Mutations in a minibinder against a Sphingomonas amidohydrolase-related protein

The starting design is a 64-residue helical minibinder that sits against a mostly helical patch of an amidohydrolase-related domain-containing protein from Sphingomonas. All structures and binding outcomes here are computed, not measured.

Target sequence: MVKRIDAHQHFWCYRAAEYGWIQPGSVLARDRLPVDVRPALEAAAFDGCIAVQACHGAAETDWLLALAEANSWIMGVVGWVDLTAPDVAVQLDRHASRSLVGIRHIAQDEPDPRYLLREDVLRGVRTILARGLAYDILVRGPAQLACVSDLLEAAGPGSLVLDHGGKPDIAGGEWGPWARTIAAIAAFPGVTCKLSGLVTEADHAAWSQTDIARYLDHLLACFGPDRLIFGSDWPVCLLAAEHAAVVDLVETFVARACPGHRDAIFGGTAACVYRLSTIEDGLS

Starting design: MRRRSRREWFSRAGLRRRIRELLREGRFDELRELYAQLSPEEQVPFRRIFRQVIAEEDQLAEAR

A model of the two together, with the target as the first chain:
Amino acid sequence: MVKRIDAHQHFWCYRAAEYGWIQPGSVLARDRLPVDVRPALEAAAFDGCIAVQACHGAAETDWLLALAEANSWIMGVVGWVDLTAPDVAVQLDRHASRSLVGIRHIAQDEPDPRYLLREDVLRGVRTILARGLAYDILVRGPAQLACVSDLLEAAGPGSLVLDHGGKPDIAGGEWGPWARTIAAIAAFPGVTCKLSGLVTEADHAAWSQTDIARYLDHLLACFGPDRLIFGSDWPVCLLAAEHAAVVDLVETFVARACPGHRDAIFGGTAACVYRLSTIEDGLS
Amino acid sequence: MRRRSRREWFSRAGLRRRIRELLREGRFDELRELYAQLSPEEQVPFRRIFRQVIAEEDQLAEAR
Repeated sequence: MVKRIDAHQHFWCYRAAEYGWIQPGSVLARDRLPVDVRPALEAAAFDGCIAVQACHGAAETDWLLALAEANSWIMGVVGWVDLTAPDVAVQLDRHASRSLVGIRHIAQDEPDPRYLLREDVLRGVRTILARGLAYDILVRGPAQLACVSDLLEAAGPGSLVLDHGGKPDIAGGEWGPWARTIAAIAAFPGVTCKLSGLVTEADHAAWSQTDIARYLDHLLACFGPDRLIFGSDWPVCLLAAEHAAVVDLVETFVARACPGHRDAIFGGTAACVYRLSTIEDGLS
Repeated sequence: MRRRSRREWFSRAGLRRRIRELLREGRFDELRELYAQLSPEEQVPFRRIFRQVIAEEDQLAEAR
């Protein structure tokens, strides 16, 4: 009954100008298409995925929605709109689709650590939430993470999702400020957290499950087992691990720490948060 | 907004001490319950006080 969902992964037609965050020559600097991930999803018995924006532009969101229409196992799209514009509602109408389930802005790359607290941005987020769409929060570093509790308060009711556990600098040994800020964020009942993207914050060549377990344990302690969502962050995870290794990391963690919540973490919570169709696609 | 058998008055100083205590002791489920028990008016300062406690705890950790 409960669908198994990889709730965070990306597709792109690689263009260095559009994906400036992708280092030239890296494993990411090439096309990443549905055909490229499907074998890994099947090998791990996933029923589907949610595709998340990787650049700022309406063209990418339109393309991801077209991919979802062509591939029923792409169960939802977290797209992009310009939150600062007065016409966010018009932008959303242009992307109107059953597959559009959320919006994300790449705030981690903004030079202003308080970008998400700008009044024009908050207005945009409120418009997203009022439409029944989730908002994915993508931040990095203590200054940006510290803003998330204020964002949660100012945004009001709706589904907000903290991507990648707030991107702790695992390789650099970050702990105290991250751990305390996560506790404050998790006190807000309307936020869920993606268990995703942690391997890329670790030493890419040398991480072990033990290196990451401390962070996973803390996220579980703070959010509780009913507010956690698995995502691979494929293909970005390939900087540090194959898709199967990322799945194994979180499966091993869940089996040890909260085995009764496996179906929720690996799909059920995402289906609820993103309002996915979990039973049938009409003709089932 | 939820009814309890007894009202508990939290001054801002009292709430600050309680948040610090729960945070230091890793009692995160009780932090979530504390937030849920507050009225909407009390929830607004809760987050600001929590952020202040975090900043203080971070400064104390750096001083070591």

From binder helix 2, Phe28 rests against target Ala183, His218, Ala221 and Cys222, Arg32 hydrogen-bonds to the target backbone, and Tyr35 lies on the loop at Phe188 and Pro189. From helix 3, Phe46 and Phe50 cover target alanines, Arg47 lies against Glu153, and Arg51 forms a salt bridge with Asp150. Binder Leu23, Ile54, Glu57 and Asp58 gather around target Arg180.

1. The F28A/F50R variant, modelled with the target, appears to be a much weaker binder than the starting design. Alanine removes the ring that met target His218 and Cys222, while arginine puts a charge where Phe50 covered target Ala183 and Ala184. Either could spoil nonpolar packing, but no reliable pose emerges to show how.

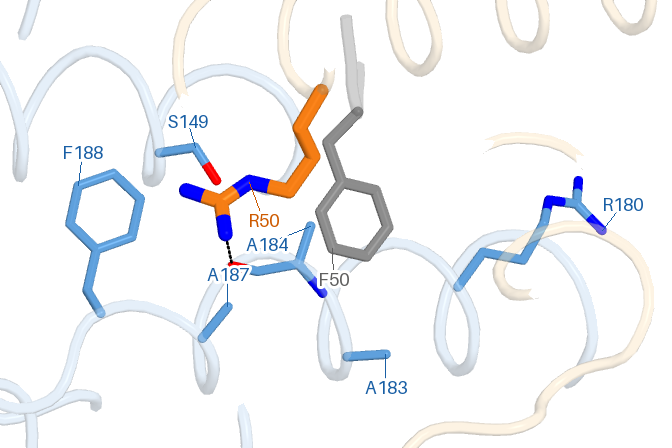
F50R near target Ala183, Ala184 and Ala187, with the old side chain in gray, the new one in orange and target residues in blue. Each close-up shows one of several predicted models, with close polar atoms joined by dashes; only those that persist from model to model count as bonds in the text.

2. The R32H design is predicted to engage the target less strongly than the starting design. Binder Arg32 hydrogen-bonds to the backbone of target Ala221 and Cys222, despite the like charge of Arg227 nearby. Histidine may be too short to do the same, though this design cannot be placed with confidence.

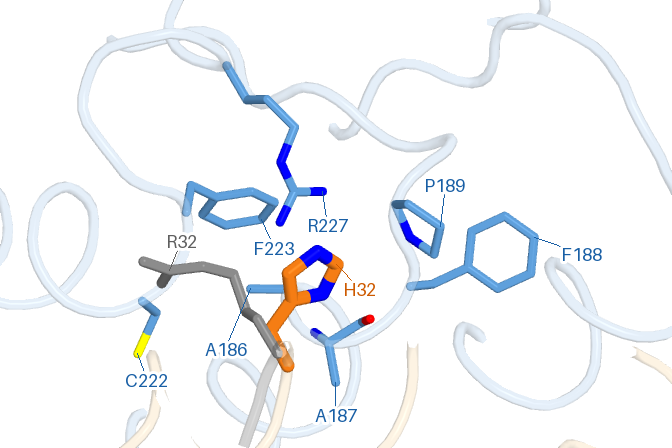
R32H overlaid on the earlier pose, near target Cys222, Phe223 and Arg227.

3. Predicted affinity for R47S/E57D falls below that of the starting design. Binder Arg47 lay against target Ser149, Glu153 and Phe188, and Glu57 against target Arg180. Both replacements are shorter and may lose that reach, but the new pose is uncertain and their effects cannot be separated.

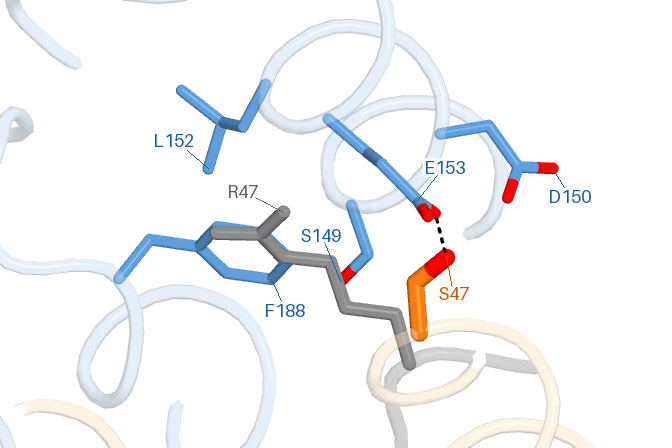
R47S beside target Ser149, Glu153 and Phe188.

4. Compared with the starting design, Y35N ranks far higher for predicted binding. Tyrosine leaned on target Phe188 and Pro189, whereas asparagine hydrogen-bonds to the backbone of Ala187, suggesting that a small amide suits this helix end better than a bulky ring. Binder Asp29 now meets target Ala221, and Arg32 trades its bond to Cys222 for packing against Phe223 and Gly224. Binder Leu23 and Phe28 leave target Arg180 and Ala221, respectively. Y35N is carried forward.

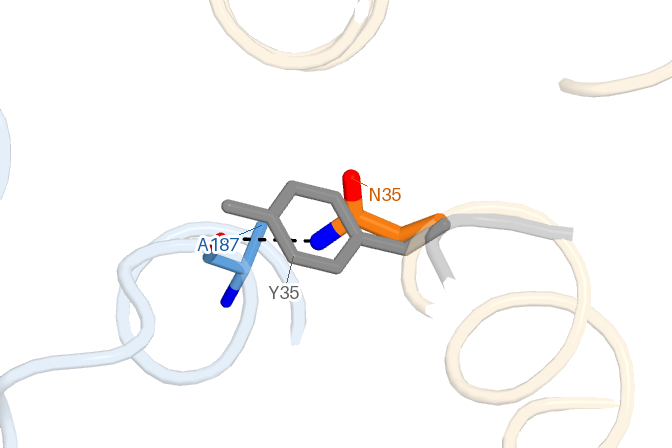
Y35N beside target Ala187, with the old binder overlaid on the new pose.

5. In the modelled complex, R51I looks like a much weaker binder than the Y35N design. Binder Arg51 touched target Ser149 and formed a salt bridge with Asp150. Isoleucine cannot pair with a carboxylate, which probably explains the drop, although no dependable pose is found.

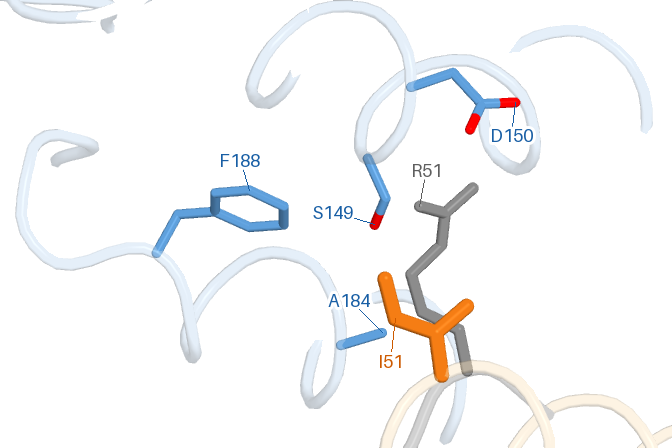
R51I overlaid on the earlier pose, near target Ser149 and Asp150.

6. D29E/D58Y is expected to engage the target far less strongly than the best design so far. Glu29 only grazes target Ala221, where aspartate packed. Tyr58 lies against target Pro177 and Arg180 but gives up the salt bridge to that arginine. Ring packing may be a poor substitute for the charge pair, though either mutation could contribute.

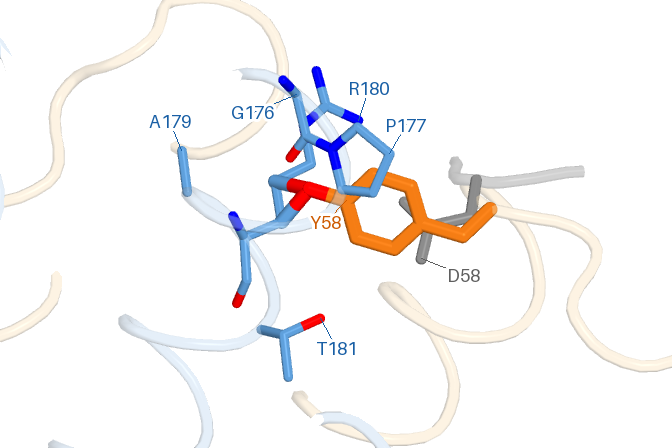
D58Y beside target Pro177 and Arg180.

7. Computed affinity for R32F/P45E drops sharply from the best design so far. Phe32 settles against target Ala183, Ala186, Ala187 and Cys222, without arginine's hydrogen bond to Ala221. Binder Asp29 also leaves Ala221, and Arg47 loses a salt bridge with target Glu153. Position 45 makes no lasting contact before or after, but replacing a proline could alter helix 3.

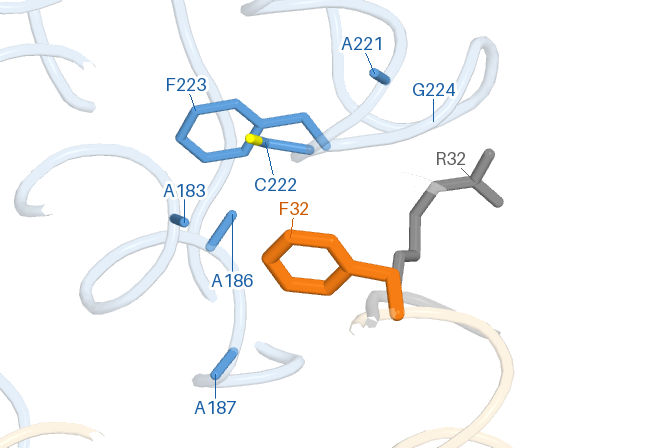
R32F among target Ala183, Ala187, Ala221 and Cys222.

8. Set against the best design so far, I54A/D58Q ranks far lower for predicted binding. Alanine lacks the bulk with which Ile54 covered target Arg180 and Ala184, and neutral glutamine cannot reproduce the salt bridge from Asp58. Both plausibly loosen the hold on Arg180, but the binder's placement is unresolved.

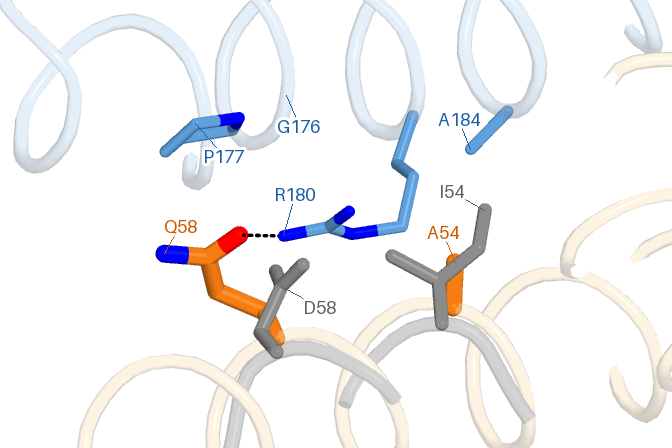
I54A/D58Q near target Pro177, Arg180 and Ala184.

9. Modelled with the target, F50W/I54M seems a much weaker binder than the best design so far. Trp50 covers the same target alanines as phenylalanine, and Met54 adds target Thr181 to isoleucine's contacts. Binder Val44 and Arg51 gain target Glu153, while Phe28, Asp29 and Arg32 lose target Cys222, Ala221 and Phe223, respectively. Extra bulk on helix 3 may be displacing helix 2.

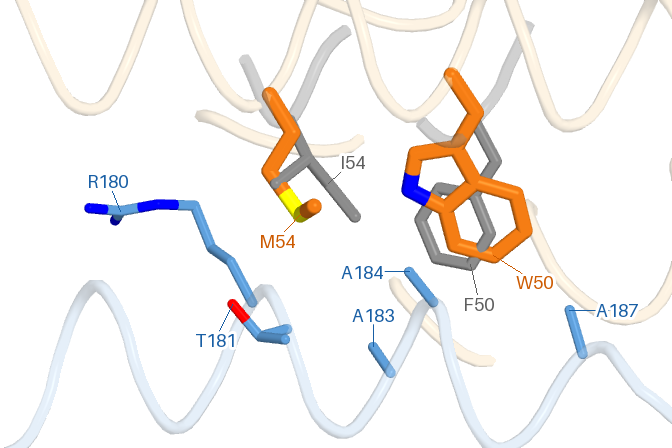
F50W/I54M against target Arg180, Thr181, Ala184 and Ala187.

10. F28L/I54V is predicted to hold the target far less strongly than the best design so far. Leu28 keeps target His218 and picks up Ala221 but loses Ala183 and Cys222. Val54 keeps target Arg180 but loses Ala184. Both smaller side chains appear to leave part of the nonpolar surface uncovered.

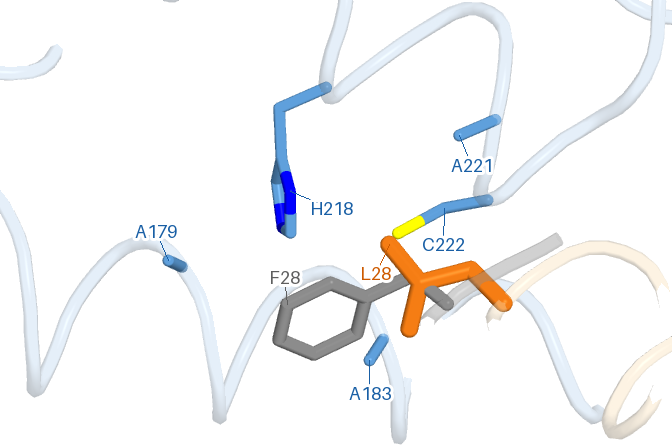
F28L among target Ala183, His218, Ala221 and Cys222.

11. Predicted affinity for F10R stays about level with the best design so far. Position 10 lies in a binder loop, where neither side chain makes steady contact with the target, so the new charge probably has little to act on. The mutation is not kept.

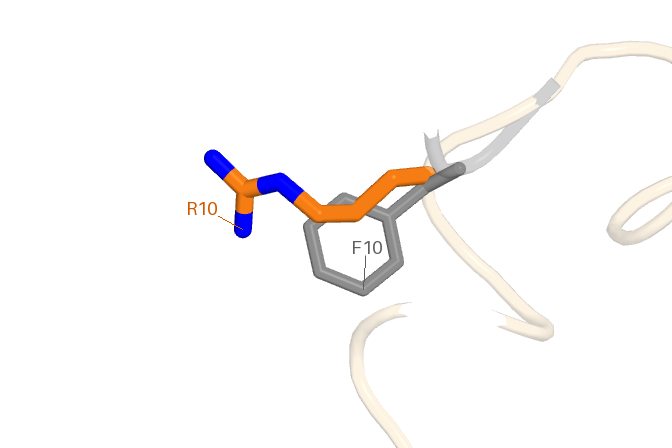
F10R, with no target residue close enough to draw.

12. Next to the best design so far, R51F/I54Y ranks far lower for computed binding. Phenylalanine removes the charge that paired with target Asp150, and tyrosine puts a large ring where isoleucine fitted against target Arg180 and Ala184. Without a trustworthy pose, lost pairing and crowding both remain possible causes.

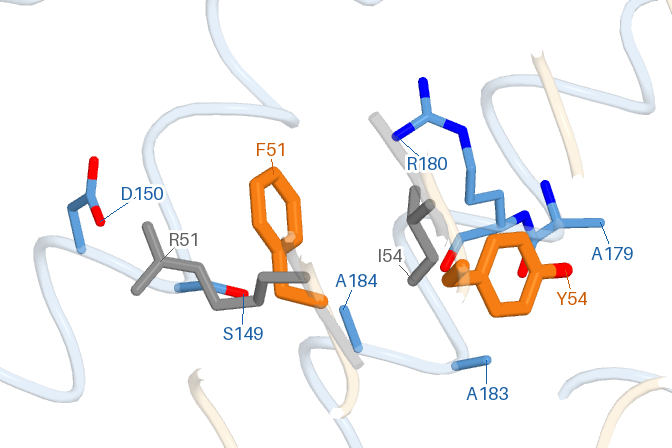
R51F/I54Y near target Asp150, Arg180 and Ala184.

13. The D58R variant, as modelled, appears to bind much more weakly than the best design so far. The aspartate that paired with target Arg180 now carries the same charge as its former partner. No clear pose results, but this single mutation supports the inference that position 58 needs an acid.

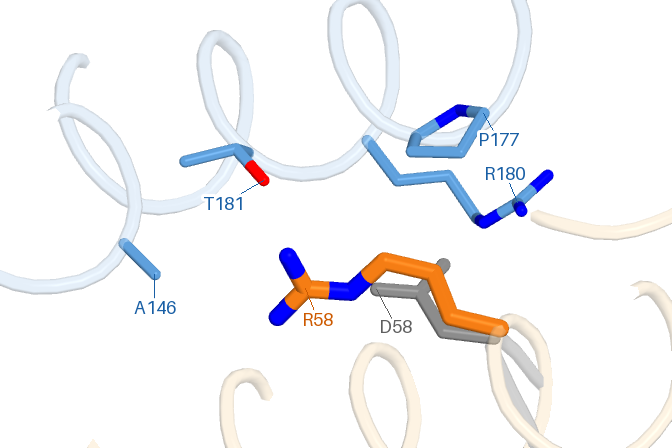
D58R overlaid on the earlier pose, near target Pro177 and Arg180.

14. E8L/F50L is predicted to engage the target more strongly than the best design so far. Loop position 8 has no steady target contact in either form. Leu50 only brushes target Ala183, Ala184 and Ala187, where phenylalanine packed, so the contacts do not explain the gain. Neither mutation can be credited alone, and both are carried forward with Y35N.

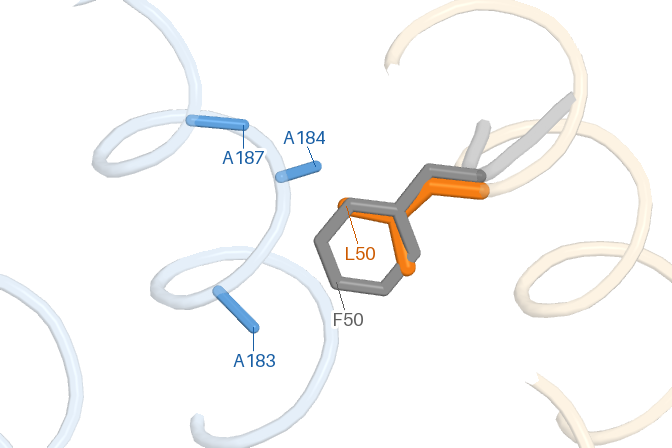
F50L facing target Ala183, Ala184 and Ala187.

15. Expected affinity for F28T/E57S falls steeply from the E8L/Y35N/F50L design. Thr28 touches target Ala221 and Cys222 but loses the ring's contacts with Ala183 and His218, and binder Asp29 leaves Ala221. Position 57 only skims target Arg180 either way, making the lost ring the likelier, though unproven, cause.

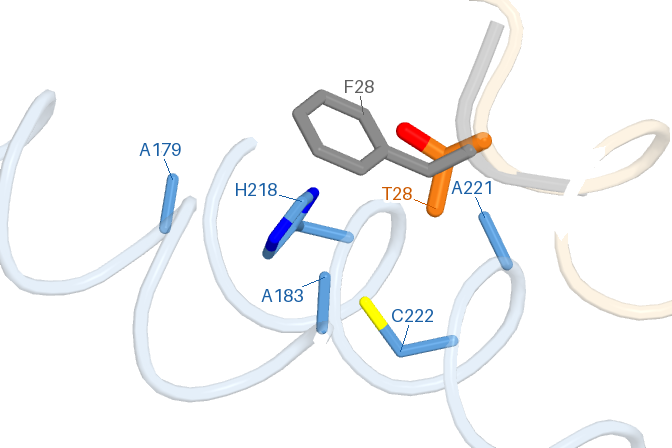
F28T among target Ala183, His218, Ala221 and Cys222.

16. Compared with the best design so far, E21Q ranks about equally for predicted binding. Neither glutamate nor glutamine at this helix 1 position stays in contact with the target, which fits the lack of effect. Glu21 is retained.

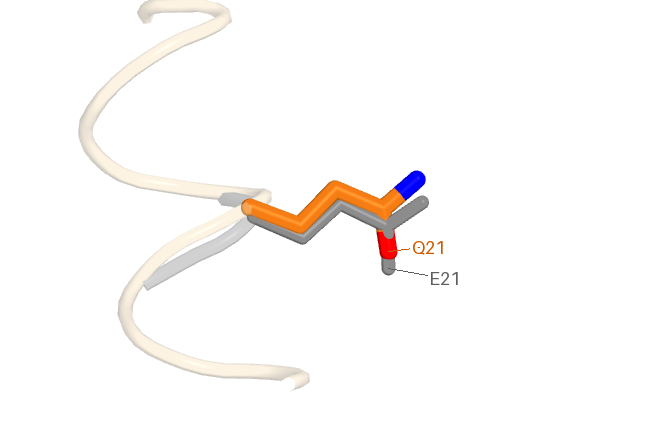
E21Q, with no target residue within drawing range.

17. Modelled in complex, A61E seems to bind about as well as the best design so far. Near the end of helix 3, alanine scarcely reached target Arg180, whereas glutamate forms a salt bridge with it and rests on Pro177. Binder Asp58 already pairs with that arginine, so another acid may add little. The mutation is not kept.

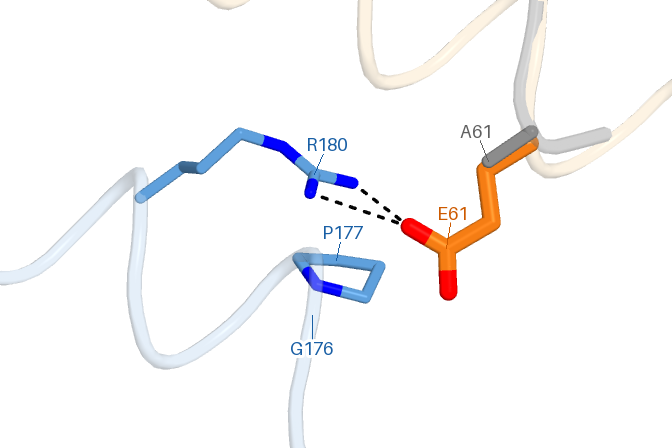
A61E near target Gly176, Pro177 and Arg180.

The best design overall is E8L/Y35N/F50L, from design 14. It has a confidently modelled interface and is predicted to bind far better than the starting design.

Final sequence: MRRRSRRLWFSRAGLRRRIRELLREGRFDELRELNAQLSPEEQVPFRRILRQVIAEEDQLAEAR

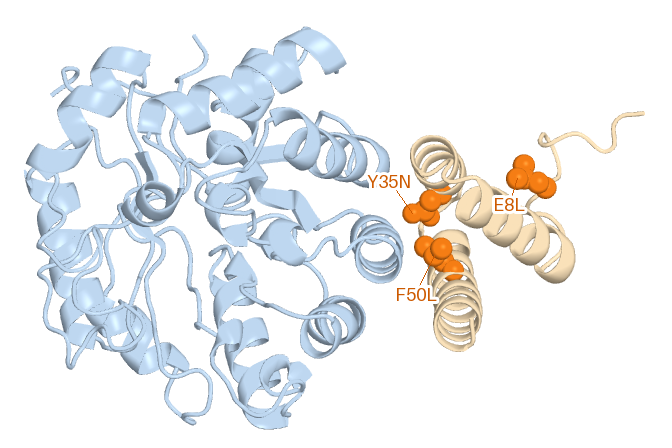
The final complex, with the target in pale blue, the binder in pale orange and the E8L/Y35N/F50L side chains as orange spheres.

The predictions favor a binder that covers this target's alanine-rich surface, hydrogen-bonds to the backbone at its helix ends and matches the surrounding charges. On binder helix 2, that means asparagine at 35 for the backbone of target Ala187, the one gain traced to a single mutation, and a long donor, Arg32, for the backbone of Ala221. An aromatic ring at 28 spans target Ala183, His218 and Cys222, with binder Asp29 alongside on Ala221.

On helix 3, the favored charges are Arg47 for target Glu153, Arg51 for Asp150 and Asp58 for Arg180, while nonpolar Ile54 covers target Arg180 and Ala184. Leucine is accommodated at 50. The evidence for binder positions 28, 29, 47, 50 and 54 comes only from paired mutations, so it is less certain.

The predictions argue against removing or reversing those charges, replacing Arg32, shrinking Phe28, reshaping Ile54, or putting arginine or tryptophan at 50. Extra contacts alone do not ensure better predicted binding, and the changes tried away from the interface at 10 and 21 make little difference.